Target, a response regulator receiver protein from Bacillota: MTKNIALCGIEEELVSTLEHCGEFRLLRFGDEPERRGDVKLAYFLRDGPPVAFAIVGYPGAKGLTACDYLRTQNRALPILWLCSRREFEPEAKRIGVTFYGTGPPNTEQTIQGILKTIHTRVSEGGTT

Starting binder, a nanobody: QVQLQESGGGLVQAGGSLRLSCAASGSNFSIYDMDWDRQAPGKQRELVATISSDGSTIYADSVKGRFTISRDNAKNTVYLQMNSLKPEDTAVYYCNAEVFVGRRWMNDYWGQGTQVTVSS

The site combined target loops, including those bearing P59 and R85, with helical surfaces at A61 to T65 and E87 to R94. The nanobody met it with its three binding loops (CDR1 to CDR3) and part of its framework, placing several acidic side chains around the target's R85. Numbering runs sequentially along each chain, without an antibody scheme.

Every structure and outcome here came from computation, not from a laboratory measurement. Each step was compared with the parent sequence, the best design up to that point.

## Step 1: position 108

The first replacement was D to Q at position 108 in CDR3, where the aspartate formed a salt bridge with target R85. The prediction left the parent sequence as the better binder. The variant had no reliable pose; losing the charge pair may have mattered in this setting.

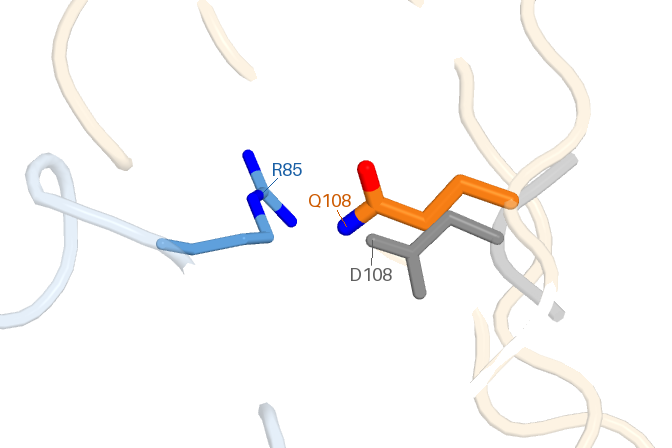
D to Q at position 108 beside target R85, with the old side chain gray, the new one orange and target residues blue. These views use one predicted model apiece and draw its polar contacts as dashes; the text goes by what most predictions agree on, which may be fewer bonds.

## Step 2: position 100

Next came F to W at position 100, a CDR3 residue resting against target K62. Predicted binding strength rose, and the variant became the parent sequence. The tryptophan lay against target P59, suggesting that its broader ring suited the proline's nonpolar surface. The gain came despite binder W105 leaving target P105 and binder D108 losing its salt bridge.

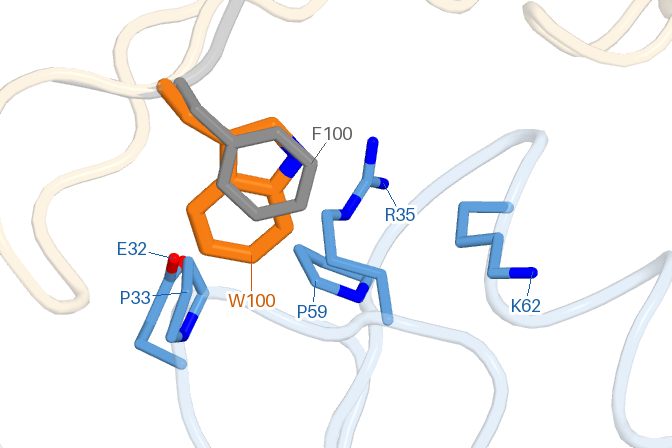
F to W at position 100, with target P59 and K62.

## Step 3: positions 53, 59 and 103

This step combined S to K at position 53, Y to W at position 59 and R to P at position 103. In CDR2, S53 had no stable contact and Y59 grazed target E91 and R94; in CDR3, R103 brushed target E32. For predicted binding, the set was severely detrimental. No convincing pose emerged. Proline may have distorted CDR3, but its effect was not isolated.

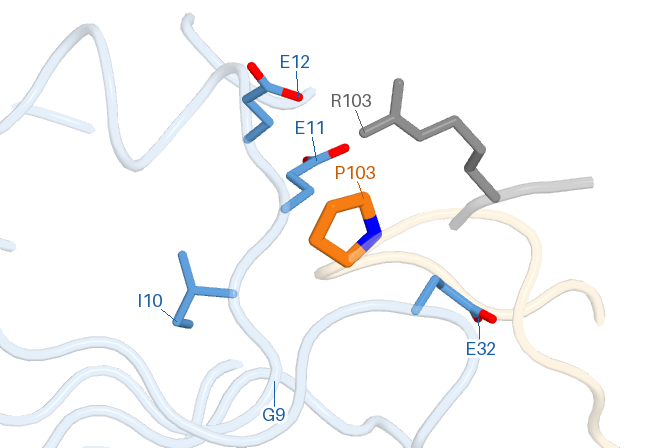
R to P at position 103, overlaid on the parent pose near target E11, E12 and E32.

## Step 4: position 108

The replacement was D to Y at position 108, whose aspartate now only skimmed target R85. The variant was expected to bind far less tightly than the parent sequence, and it found no dependable pose. The faint original contact did not explain so large a loss; perhaps a bulky ring fitted poorly here.

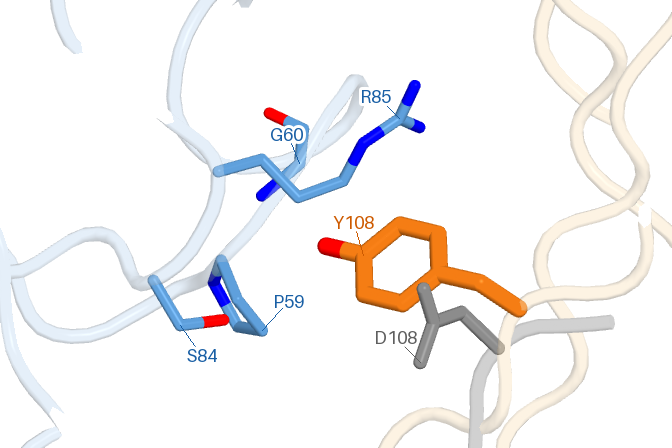
D to Y at position 108, with target S84 and R85.

## Step 5: positions 33, 56 and 96

Here D to S at position 33 accompanied S to T at position 56 and N to D at position 96. D33 in CDR1 lay against target K62, S56 in CDR2 grazed target T65, and N96 in CDR3 hydrogen-bonded to target R85. The parent sequence remained much the better binder in the prediction. The variant could not be placed reliably. Disturbing the K62 or R85 contact was a plausible cause.

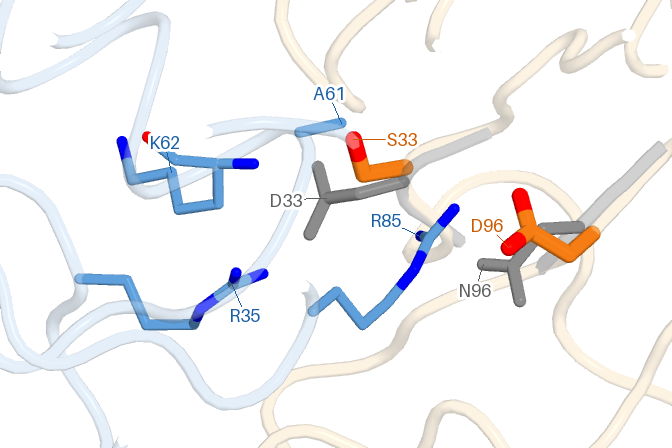
D to S at position 33 and N to D at position 96, overlaid on the parent pose near target K62 and R85.

## Step 6: positions 35, 98 and 108

The replacements were D to E at position 35, E to G at position 98 and D to T at position 108. D35 in CDR1 and E98 in CDR3 formed salt bridges with target R85, which D108 brushed. E98 also touched target G60 and hydrogen-bonded to the target's A61 backbone. Computed binding strength fell far below the parent's, with no trustworthy pose. Glycine may have loosened CDR3, though the other changes could equally have contributed.

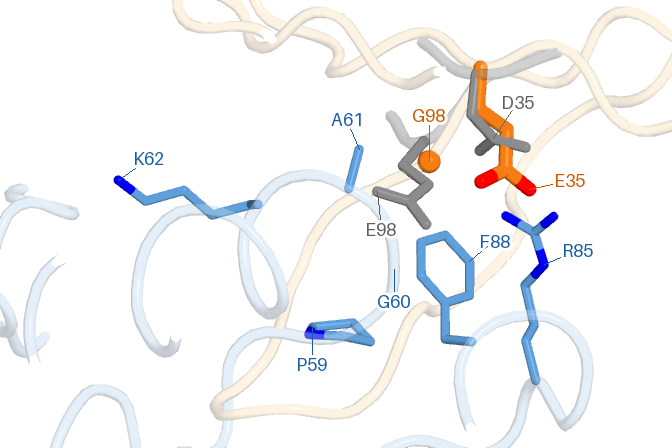
E to G at position 98 and D to E at position 35, overlaid on the parent pose near target A61 and R85.

## Step 7: positions 35, 52 and 99

This step made D to V at position 35, S to T at position 52 and V to A at position 99. D35 paired with target R85, S52 in CDR2 hydrogen-bonded to target T65, and V99 in CDR3 had no lasting contact. Together they were highly beneficial for predicted binding, and all were carried forward.

Binder V35 now met target F88, T52 rested on target T65, and A99 stayed clear. Binder W100 also reached target G9, and W105 reached target P59. Nonpolar packing may have outweighed the lost polar bonds, but no single replacement could be credited.

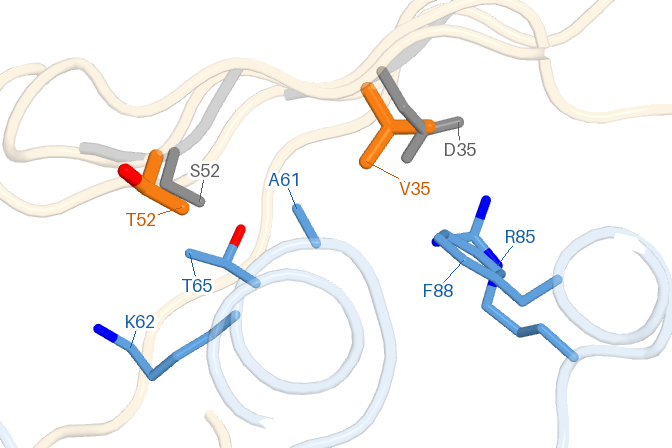
D to V at position 35 and S to T at position 52, with target T65, R85 and F88.

## Step 8: position 58

The replacement was I to L at position 58, a CDR2 residue lying on target L64, T65 and D68. The variant was predicted to bind about as tightly as the parent sequence, which was retained. Leucine touched the same residues, so this helical surface apparently accepted either shape.

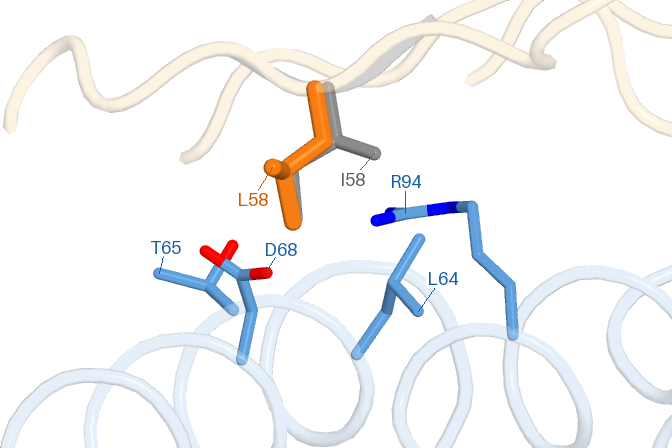
I to L at position 58, with target L64, T65 and D68.

## Step 9: positions 102, 107 and 108

Within CDR3, G to R at position 102 joined N to D at position 107 and D to Q at position 108. None of the old residues held a steady target contact. The variant outperformed the parent sequence as a predicted binder and succeeded it.

Of the new residues, only Q108 touched the target, grazing R85. Elsewhere, binder R45 gained a salt bridge with target E87, and binder D61 a backbone hydrogen bond with target E91, so the benefit may have been indirect. Unlike in step 1, position 108 had no salt bridge to lose.

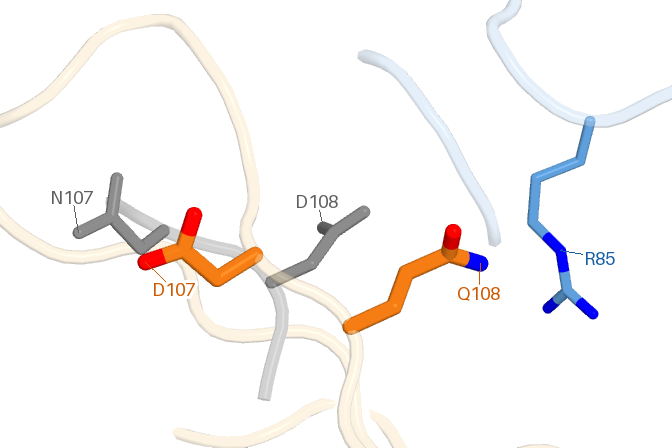
D to Q at position 108 and N to D at position 107, with target R85.

## Step 10: positions 33, 59 and 96

This step combined D to T at position 33, Y to W at position 59 and N to L at position 96. D33 formed a salt bridge with target K62, Y59 skimmed target E91 and R94, and N96 hydrogen-bonded to target R85. Modelled binding strength was far lower than the parent's, and no credible pose appeared. Removing polar partners from K62 and R85 may have been costly, although the tryptophan could not be excluded.

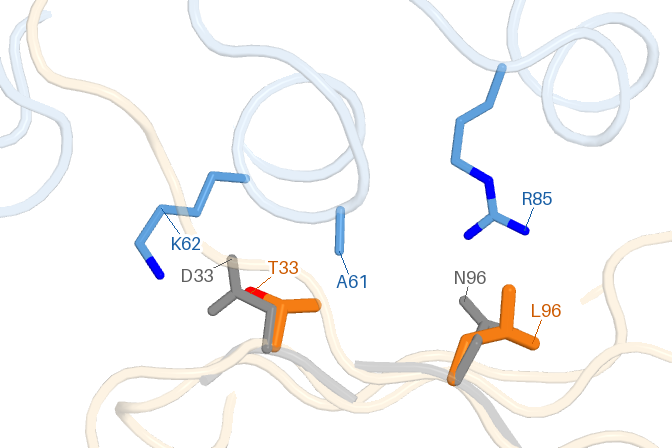
D to T at position 33 and N to L at position 96, overlaid on the parent pose near target K62 and R85.

## Step 11: positions 31, 33 and 52

The replacements were I to K at position 31, D to S at position 33 and T to L at position 52. I31 in CDR1 had no stable contact, D33 paired with target K62, and T52 lay on target T65. The combination was detrimental to predicted binding and was dropped. Binder K31 stayed clear, S33 only brushed target A61, and L52 spread over target A61, K62 and T65. The added packing perhaps failed to repay the lost salt bridge.

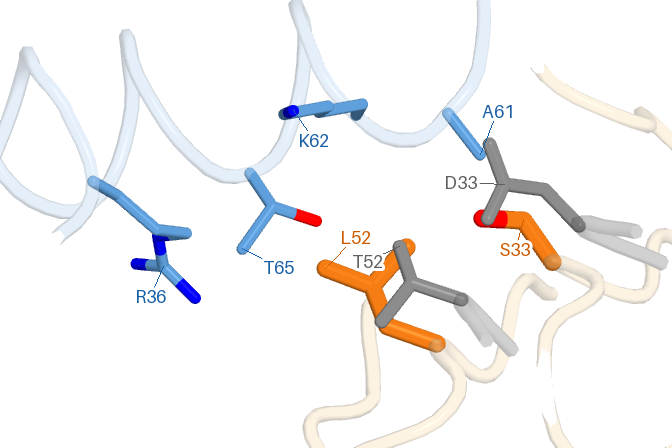
T to L at position 52 and D to S at position 33, with target A61, K62 and T65.

## Step 12: position 59

Next was Y to N at position 59, where the tyrosine lightly touched target E91 and R94. The variant was expected to bind about as tightly as the parent sequence, which stayed in place. Asparagine still grazed E91, while binder D61 lost its salt bridge with R94. Neither that pairing nor the ring seemed essential.

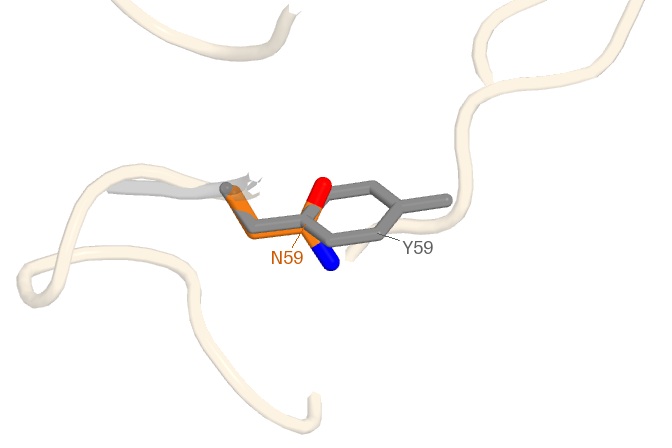
Y to N at position 59, with no target residue near enough to draw.

## Step 13: position 98

The replacement was E to Q at position 98. The glutamate touched target G60, hydrogen-bonded to the target's A61 backbone and paired with target R85. The variant roughly matched the parent sequence in predicted binding and was not adopted. Glutamine shifted onto target P59, and binder N96 lost its hydrogen bond to R85. The charge was apparently dispensable when a similar polar side chain remained.

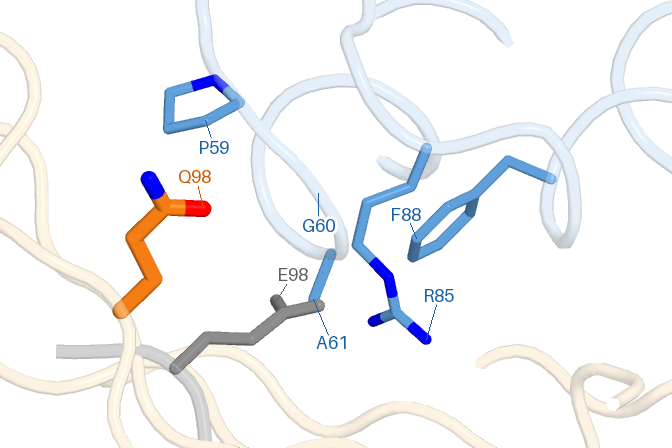
E to Q at position 98, with target P59, G60, A61 and R85.

## Step 14: position 106

This step made M to S at position 106, a CDR3 residue lying against target P59, G60 and R85. Predicted binding strength exceeded the parent's, and the serine was kept. It made no steady contact itself, but binder W100 gained packing against target G9 and I10, and binder E98 hydrogen-bonded to target S84. The smaller side chain probably gave its neighbors room to settle.

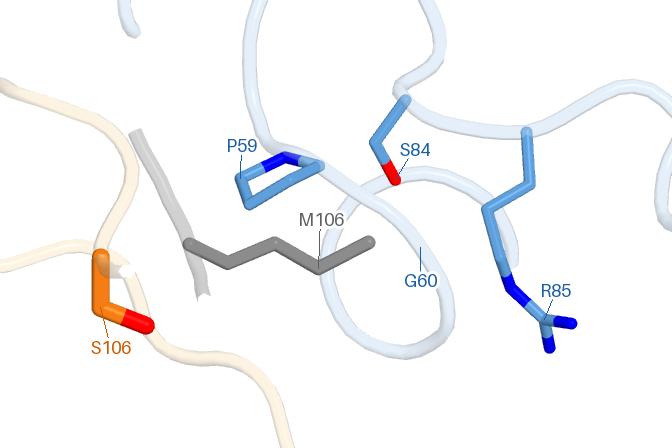
M to S at position 106, with target P59, G60, S84 and R85.

## Step 15: positions 33, 98 and 104

Here D to N at position 33 accompanied E to L at position 98 and R to G at position 104. D33 rested on target K62, E98 touched target P59 and hydrogen-bonded to target S84, and R104 in CDR3 formed salt bridges with target E11 and E13. The set was strongly detrimental to predicted binding and was discarded.

The nanobody adopted a different pose: N33 hydrogen-bonded to target T65, L98 lay on target A61, K62 and T65, and G104 brushed target E34. Removing several charged anchors together may have allowed the shift.

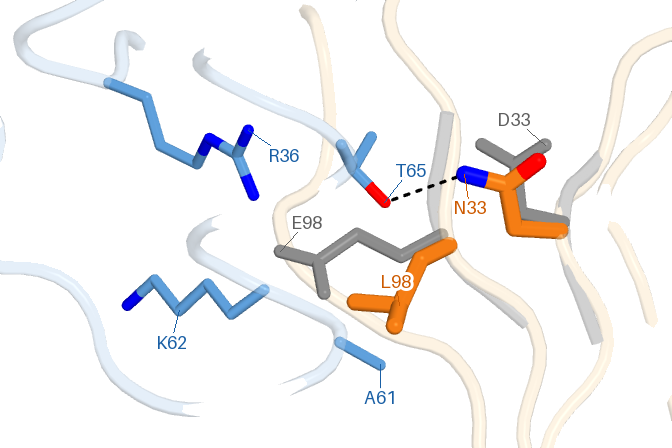
E to L at position 98 and D to N at position 33 near target A61, K62 and T65, with the old binder overlaid on the new pose.

## What the predictions favored

The best design came from step 14 and also carried the replacements from steps 2, 7 and 9. It was predicted to bind far better than the starting nanobody.

Final sequence: QVQLQESGGGLVQAGGSLRLSCAASGSNFSIYDMVWDRQAPGKQRELVATITSDGSTIYADSVKGRFTISRDNAKNTVYLQMNSLKPEDTAVYYCNAEAWVRRRWSDQYWGQGTQVTVSS

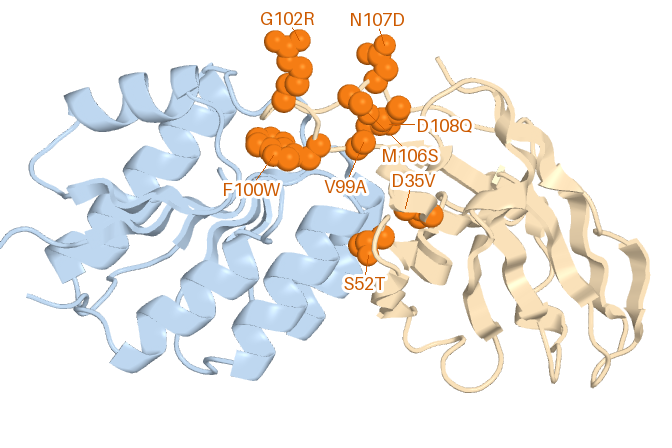
The final complex, with the target pale blue, the binder pale orange and side chains differing from the start as orange spheres.

The predictions favored large aromatics in CDR3, with binder W100 against target G9, I10, Y58, P59 and K62, and binder W105 between target P59, L82 to S84 and G103 to P105. A small residue at binder position 106 suited this arrangement. Isoleucine or leucine at position 58 covered target L64, T65 and D68, and binder L47 covered target F88. Valine at 35 and threonine at 52 were favored as part of a group.

Around this packing, binder D37 paired with target R85, R104 with target E11 and E13, and D54 with target R36. Position 98 accepted glutamate or glutamine, and position 59 tyrosine or asparagine.

The predictions argued against tyrosine at binder position 108 and against removing a charge there while it was paired with R85. They also suggested keeping binder D33, N96 and R104, since every variant replacing them fared worse, although none was changed alone.